Fitting an antibody to a mixed polar and hydrophobic site on a DUF5666 protein

A glutamate, a glutamine, a proline and a histidine in a row make an awkward thing to bind. Polar groups need new hydrogen-bond partners when they lose their water, while the rings beside them call for close nonpolar contact. Our target, a bacterial DUF5666 domain-containing protein, presents just such a loop, flanked by a hydrophobic patch of strand and a short helix. The binder is an antibody Fv with a heavy chain (HC) and a light chain (LC).

Target: MQRLTLFAAGLVLSTGALAHHGWSEYQSDKPLDLSGTIEQAGYEQPHGFVRLKTADNKTWLVVLAPPSRMESRGLAREMLKPGQRATVHGYPHRSKSDELRAENITIEGKKTELR

Starting design: VH: EVQLVESGGGLVQPGGSLRLSCAASGFKNQNGNFHWVRQAPGKGLEWVASILPVLKKTYYADSVKGRFTISADTSKNTAYLQMNSLRAEDTAVYYCARREFSPGTSWAYWGQGTLVTVSS VL: DIQMTQSPSSLSASVGDRVTITCRASQSIGNYLAWYQQKPGKAPKLLIYSASKLASGVPSRFSGSRSGTDFTLTISSLQPEDFATYYCQQNYGLPFTFGQGTKVEIK

Predicted complex (target, then binder):
């Protein structure tokens, strides 16, 4: 069972404190894919974000990873510029209809894992 | 022109409460993050709390968790630190700090500090 | 928690001396390291961000470097106005932590 990778049953759950503090507010059973244009970005510890305008003219607040994780995975500050096209896979907030926490973000064909 | 101004410090008995304010002016970002750092007399710097108004997230040092509450009023570009159940070891100058727009994640702007003295 | 061990605790030097202050992180923090200067009765002032980048308006005699988890602040030619206490700070992860400080006294 251990070799088959799971567990404890479903336990393989979270990656420590950040998962503990950040993901419980989001609907992990209802993933969404959003594509749009970045209107604004934040790139400061302990969390980054983008405001992403989608084709239906809705602006989403997309919660990203800490800058330290984004940098180590190849997502630099300058890639998150206003006007940049991006695609995000993530989970909507349980109570906020315009907020999503990203599991990954794709810019110019490059996918960055954020979890 | 860019300024952070703390206020609300003073003398208080152990177990008492104080509310600190940090008013930001001249910043381009009205939704910027605020950080509180304290310095006990003759001692080093200790991070206390942070607020990320856009994400609506708050973080606390273990030494103050459960006793201190950070909040922000983005319409006034002002952060607050509500300090309850104060102890002698909370005696310090309290600074607020913010990141500059360009440089990494480091804090380029600091207020002048406000002194909190917790004494019988 | 990430501990920042700063050394020395204090030093005395003459105007014109090269001064070196070190800071060691208890784990890898990449370049998420800042240096601050603090004069008596004043707020800290950012000198160096991202381990080696000079903050706006800071004289070029200040420099920062990194080797693994060891970080160095260098003042190439100490000036009278450099009498101060210097702190390193990691902003890699919570809680954000500071070194204990290095007091630089001018002889």
């Amino acid at each position: 069972m251990q070799r088959l990778t799971l567990f404890a049953a479903g336990l393989v759950l979270s990656t420590g404190a950040l998962a503990h503090h950040g993901w419980s507010e989001y609907q992990s059973d209802k993933p969404l894919d959003l594509s749009g244009t970045i209107e604004q970005a934040g790139y400061e510890q302990p969390h980054g974000f983008v405001r992403l305008k989608t084709a239906d003219n809705k602006t989403w607040l997309v919660v990203l990873a800490p800058p330290s994780r984004m940098e180590s995975r190849g997502l630099a500050r300058e890639m998150l510029k206003p006007g940049q096209r991006a695609t995000v896979h993530g989970y909507p907030h349980r109570s906020k209809s315009d907020e999503l926490r990203a599991e990954n973000i794709t810019i110019e064909g490059k996918k960055t894992e954020l979890r | 022109e860019v300024q952070l101004v703390e206020s609300g410090g003073g003398l208080v008995q152990p177990g008492g409460s104080l509310r600190l304010s940090c008013a930001a002016s001249g910043f381009k970002n009205q939704n910027g993050n605020f950080h509180w750092v304290r310095q006990a007399p003759g001692k080093g710097l200790e991070w206390v709390a942070s607020i990320l108004p856009v994400l609506k997230k708050t973080y606390y040092a273990d030494s103050v968790k459960g006793r201190f509450t950070i909040s922000a009023d983005t319409s006034k570009n002002t952060a607050y630190l509500q300090m309850n159940s104060l102890r002698a070891e909370d005696t310090a100058v309290y600074y607020c700090a913010r990141r500059e727009f360009s440089p990494g994640t480091s804090w380029a702007y600091w207020g002048q500090g406000t002194l909190v003295t917790v004494s019988s | 928690d990430i501990q920042m061990t700063q050394s020395p605790s204090s030093l005395s030097a003459s105007v014109g001396d090269r001064v070196t202050i070190t800071c060691r992180a208890s784990q890898s923090i990449g370049n998420y390291l800042a240096w601050y200067q603090q004069k008596p009765g004043k707020a800290p002032k950012l000198l160096i961000y991202s381990a080696s980048k000079l903050a706006s308006g800071v004289p070029s005699r200040f420099s920062g470097s990194r080797s693994g988890t060891d970080f160095t602040l260098t003042i190439s030619s100490l000036q009278p106005e450099d009498f101060a206490t210097y702190y390193c700070q990691q902003n890699y992860g919570l809680p954000f932590t500071f070194g204990q400080g290095t007091k630089v006294e001018i002889k």

None of these antibodies has been made or assayed, so every structure and outcome here is a computed prediction. Numbering runs sequentially along each chain, with no antibody scheme. Binder residues carry HC or LC, and unlabelled residues belong to the target.

In the starting model, HC N33, H35 and R99 converge on the loop's E44, while LC N91 and Y92 hydrogen-bond to Q45 through their backbones. HC CDR-H2 covers P46, H47 and the strand residues F49 and L61, and LC Y32 lies against the helix. Each variant is built on, and compared with, the best design so far, the incumbent.

1. With HC F101→L applied, predicted binding to the target is about the same. In CDR-H3, the phenylalanine only grazes R77, and the leucine finds no lasting contact. There seems to be little here for a smaller side chain to lose, and the starting design remains the incumbent.

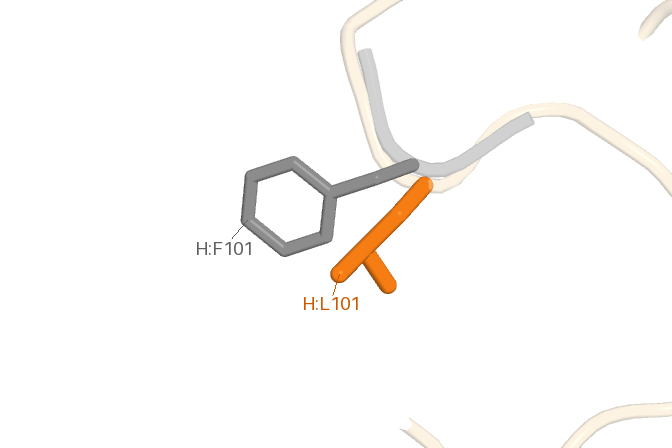
HC F101→L, with the old binder overlaid on the new pose, the old side chain gray and the new one orange; target residues, blue in these close-ups, are too distant to appear. Only one of the repeated predictions is pictured each time, with dashes for its possible hydrogen bonds; a bond that most other predictions lack is treated as absent in the text.

2. Pairing HC F101→W with LC Y32→N is predicted to destabilize the complex severely. The variant has no reliable docked arrangement, so there are no new contacts to read. What it gives up is a CDR-L1 tyrosine that lies across Q45, P67, S68 and E71 and hydrogen-bonds to E71 and the backbones of P67 and S68. A small asparagine is unlikely to cover that surface, but the bulkier HC W101 could share the blame. Neither change is kept.

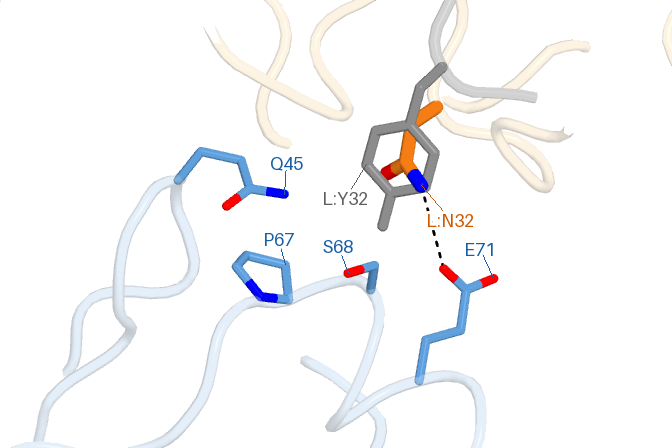
LC Y32→N, shown with target Q45, P67, S68 and E71.

3. The LC Y32→W variant's computed affinity for the target increases. Tryptophan covers the same four residues and keeps a hydrogen bond to E71, though the bonds to the helix backbone go. Nearby, the LC Y92 backbone gains a bond to S68, LC F96 reaches P46, and HC L52 reaches H47. The HC K57 salt bridge to E25 and the HC G104 backbone bond to R77 are lost. The broader ring probably fits the helix well enough to outweigh those losses, and this variant becomes the incumbent.

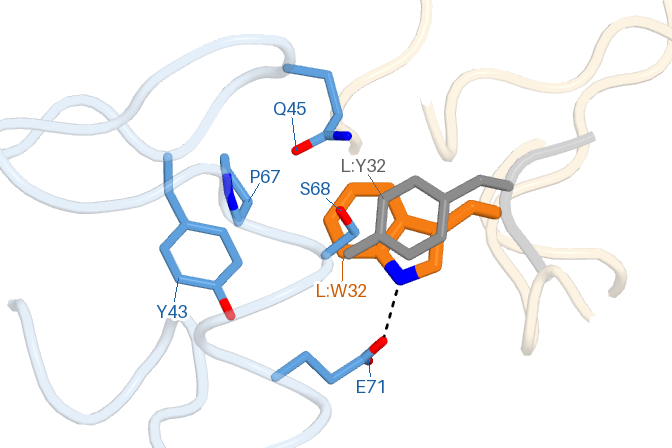
LC Y32→W among target Y43, Q45, P67, S68 and E71.

4. HC V54→I is expected to leave the complex essentially unchanged. Either side chain rests against F49 and L61 from CDR-H2, so the extra carbon finds no new partner. Elsewhere, HC K56 comes close to the like-charged K96. The incumbent keeps its valine.

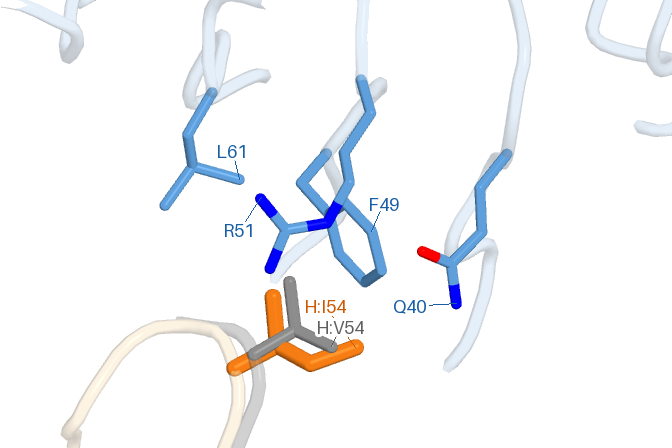
HC V54→I beside target Q40, F49, R51 and L61.

5. Between the incumbent and a variant carrying HC T105→I and LC F96→Y, the better predicted binder is the incumbent, by a wide margin. The CDR-H3 threonine skims Y43, E44 and R77, whereas isoleucine skims only Y43. In CDR-L3, the tyrosine stays against Q45 and hydrogen-bonds to its backbone, but loses phenylalanine's contact with P46. HC K57 also leaves H47 and regains E25. A hydroxyl may be costly in that close-fitting spot, although the two changes cannot be judged separately. Both are dropped.

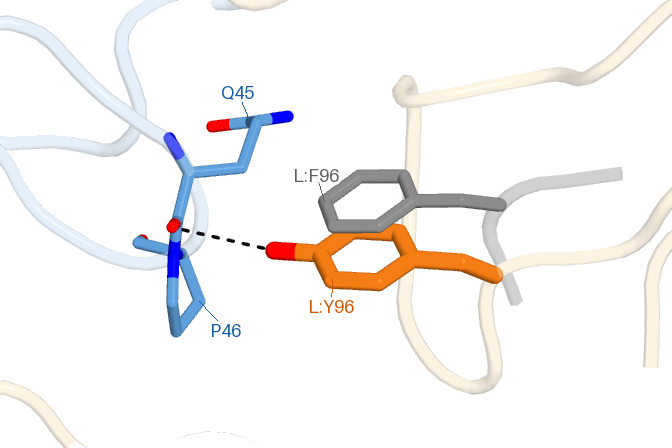
LC F96→Y next to target Q45 and P46.

6. Checked in silico, HC N33→H looks like a downgrade. Like the asparagine, histidine in this CDR-H1 position touches and hydrogen-bonds to E44, and it adds a bond to the Q45 backbone. HC K57 trades H47 for E25, and HC Y59 bonds to H47. However, HC H35 loses its hydrogen bond to E44. The larger ring may disturb the arrangement around that carboxylate, and the asparagine stays.

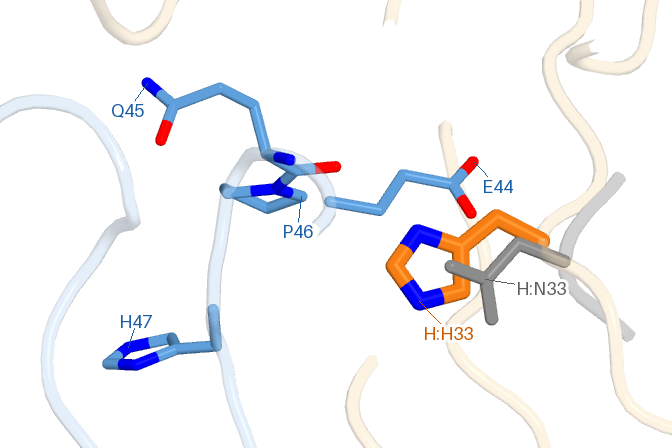
HC N33→H with target E44, Q45, P46 and H47.

7. With HC V54→I and LC G93→Q applied together, modelled binding is roughly maintained. The isoleucine again meets F49 and L61, and the CDR-L3 glutamine, like the glycine before it, only brushes Q45. Since the HC change is neutral alone, LC position 93 appears to accept a side chain without profiting from it. The incumbent stands.

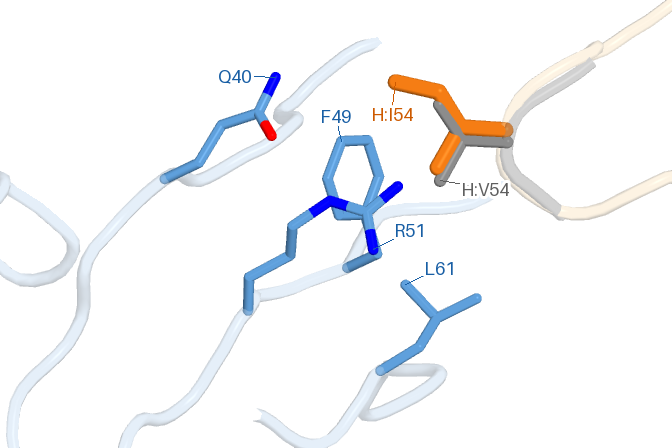
HC V54→I in the double variant, with target Q40, F49, R51 and L61.

8. LC W32→I is predicted to destabilize the complex badly. Where tryptophan spans Q45, P67, S68 and E71, the isoleucine variant yields no trustworthy pose. Isoleucine is hydrophobic, but it has neither a flat face nor a donor for E71. Tyrosine and tryptophan have both, which suggests that greasiness alone is not enough here. Tryptophan stays.

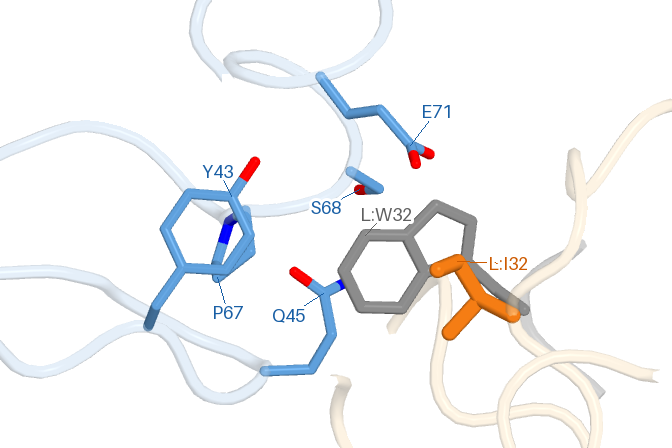
LC W32→I overlaid on the incumbent's pose, with target Y43, Q45, P67, S68 and E71.

9. The HC L52→Y variant's predicted affinity falls sharply. The CDR-H2 leucine nestles against P46 and H47, and with tyrosine in its place the antibody no longer docks convincingly. A long, rigid ring is plausibly too much for the space against the loop. The change is discarded.

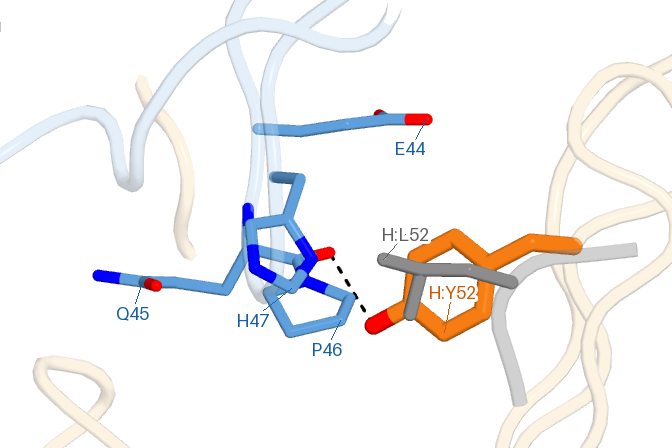
HC L52→Y near target E44, Q45, P46 and H47.

10. HC L52→I is expected to strengthen the complex greatly. Isoleucine touches the same P46 and H47, and the differences appear around it. HC N33 swaps its hydrogen bond to E44 for one to the Q45 backbone, HC L55 moves from H47 to V63, and HC K57 leaves H47 and bridges to E25. Branching closer to the backbone, at the same volume, may let CDR-H2 seat better, though the contacts do not fully explain so large a gain. This is the new incumbent.

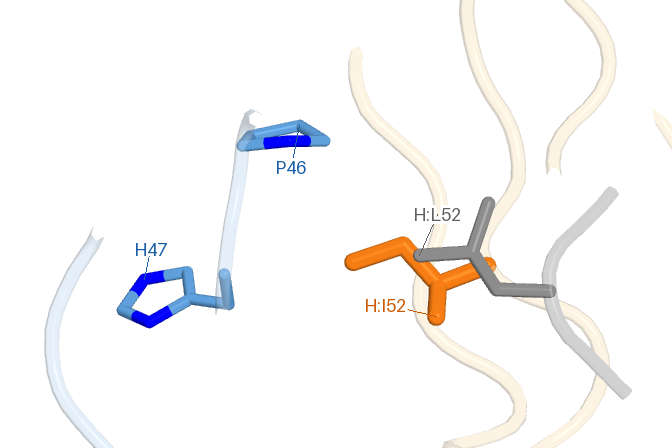
HC L52→I against target P46 and H47.

11. Of the incumbent and the HC K56→E variant, neither is clearly the better predicted binder. The CDR-H2 lysine has no stable partner, while glutamate forms a salt bridge with K96. A peripheral ion pair often barely repays the cost of shedding water, which may be the case here. The incumbent is unchanged.

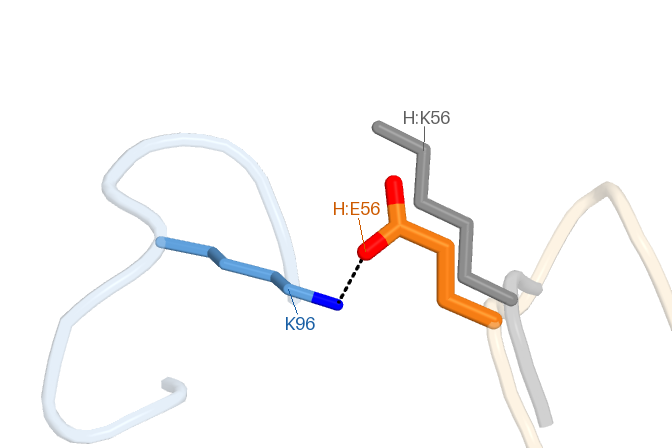
HC K56→E with target K96.

12. In the computed comparison, HC K57→E looks like a step down. The lysine pairs with E25 and leans on V63, and glutamate gives up both for a hydrogen bond to H47. HC Y59 also bonds to H47 and HC R99 gains a salt bridge to E44, yet these do not compensate. With E25 and E99 nearby, this corner probably prefers a positive charge, and the lysine is retained.

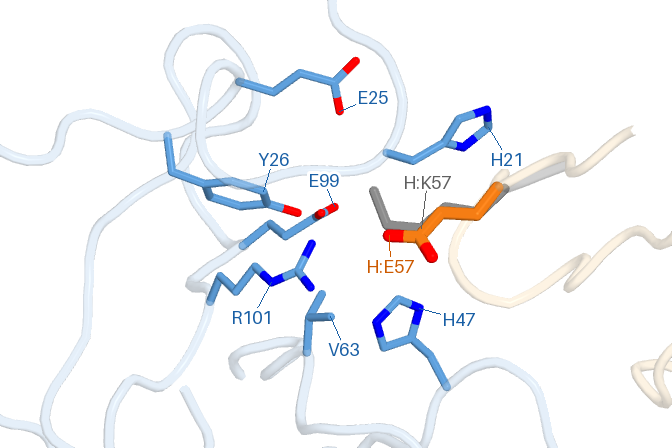
HC K57→E amid target H21, E25, Y26, H47, V63, E99 and R101.

13. With HC N33→T and HC K57→E applied, predicted binding is much reduced. The glutamate repeats the contact changes it makes alone. Threonine hydrogen-bonds to E44 through both backbone and side chain, but lacks asparagine's bond to the Q45 backbone. The drop exceeds that for HC K57→E alone, so threonine seems to add a cost, at least in this pairing. Neither change is carried forward.

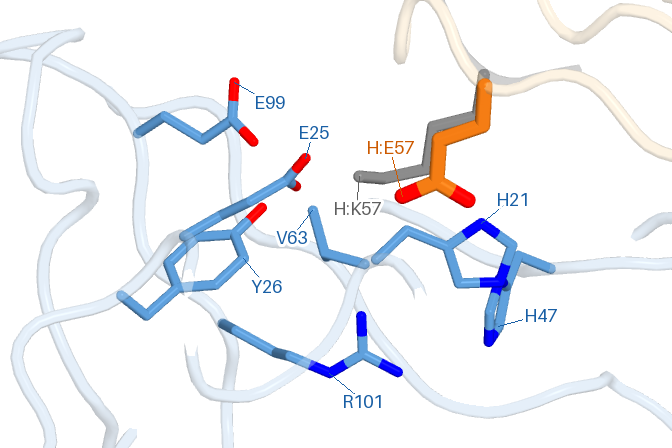
HC K57→E in the double variant, with target H21, E25, Y26, H47, V63, E99 and R101.

14. Combining HC K56→E with HC T58→G is predicted to stabilize the complex. Neither CDR-H2 position holds a steady target contact before or after, but the pose shifts. HC N33 gains a backbone hydrogen bond to E44, HC I52 reaches F49, and HC R99 forms a salt bridge with E44, while HC K57 lets go of V63. Glycine may free the loop to settle differently. HC K56→E is neutral alone, so the gain presumably needs the glycine, though it may need both. The pair is kept.

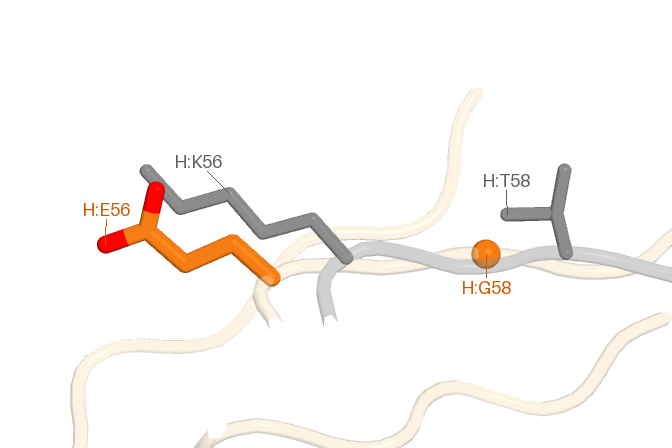
HC K56→E and HC T58→G, with no target residue near enough to be drawn.

That variant is the best overall. It carries LC Y32→W and HC L52→I, K56→E and T58→G, has a confidently modelled interface, and is predicted to bind far better than the starting design.

Final design: VH: EVQLVESGGGLVQPGGSLRLSCAASGFKNQNGNFHWVRQAPGKGLEWVASIIPVLEKGYYADSVKGRFTISADTSKNTAYLQMNSLRAEDTAVYYCARREFSPGTSWAYWGQGTLVTVSS VL: DIQMTQSPSSLSASVGDRVTITCRASQSIGNWLAWYQQKPGKAPKLLIYSASKLASGVPSRFSGSRSGTDFTLTISSLQPEDFATYYCQQNYGLPFTFGQGTKVEIK

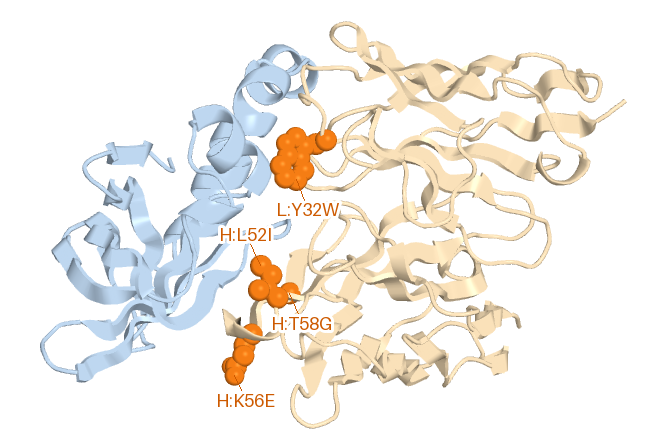
The whole final complex, with the target pale blue, the binder pale orange and side chains that differ from the start as orange spheres.

For this target, the predictions favor a close fit around the E44–H47 loop. E44 is met by HC N33, H35 and R99, with asparagine preferred among the residues tried at HC 33. Q45 takes backbone hydrogen bonds from LC N91 and Y92, while LC L94, LC F96 and HC Y59 surround P46. The helix favors a broad aromatic with a hydrogen-bond donor at LC 32, with tryptophan the best tried. HC 52 does best with a compact, branched isoleucine against P46, H47 and F49, while aliphatic HC V54 and L55 cover the strand patch. HC 57 favors lysine, which ends up bridging E25 and E99, and glycine at HC 58 appears helpful alongside HC E56.

The predictions argue against a smaller, nonaromatic residue at LC 32, a bulky ring at HC 52 and a negative charge at HC 57. They also caution against adding a hydrogen bond or salt bridge for its own sake, since several variants gain one without any predicted benefit.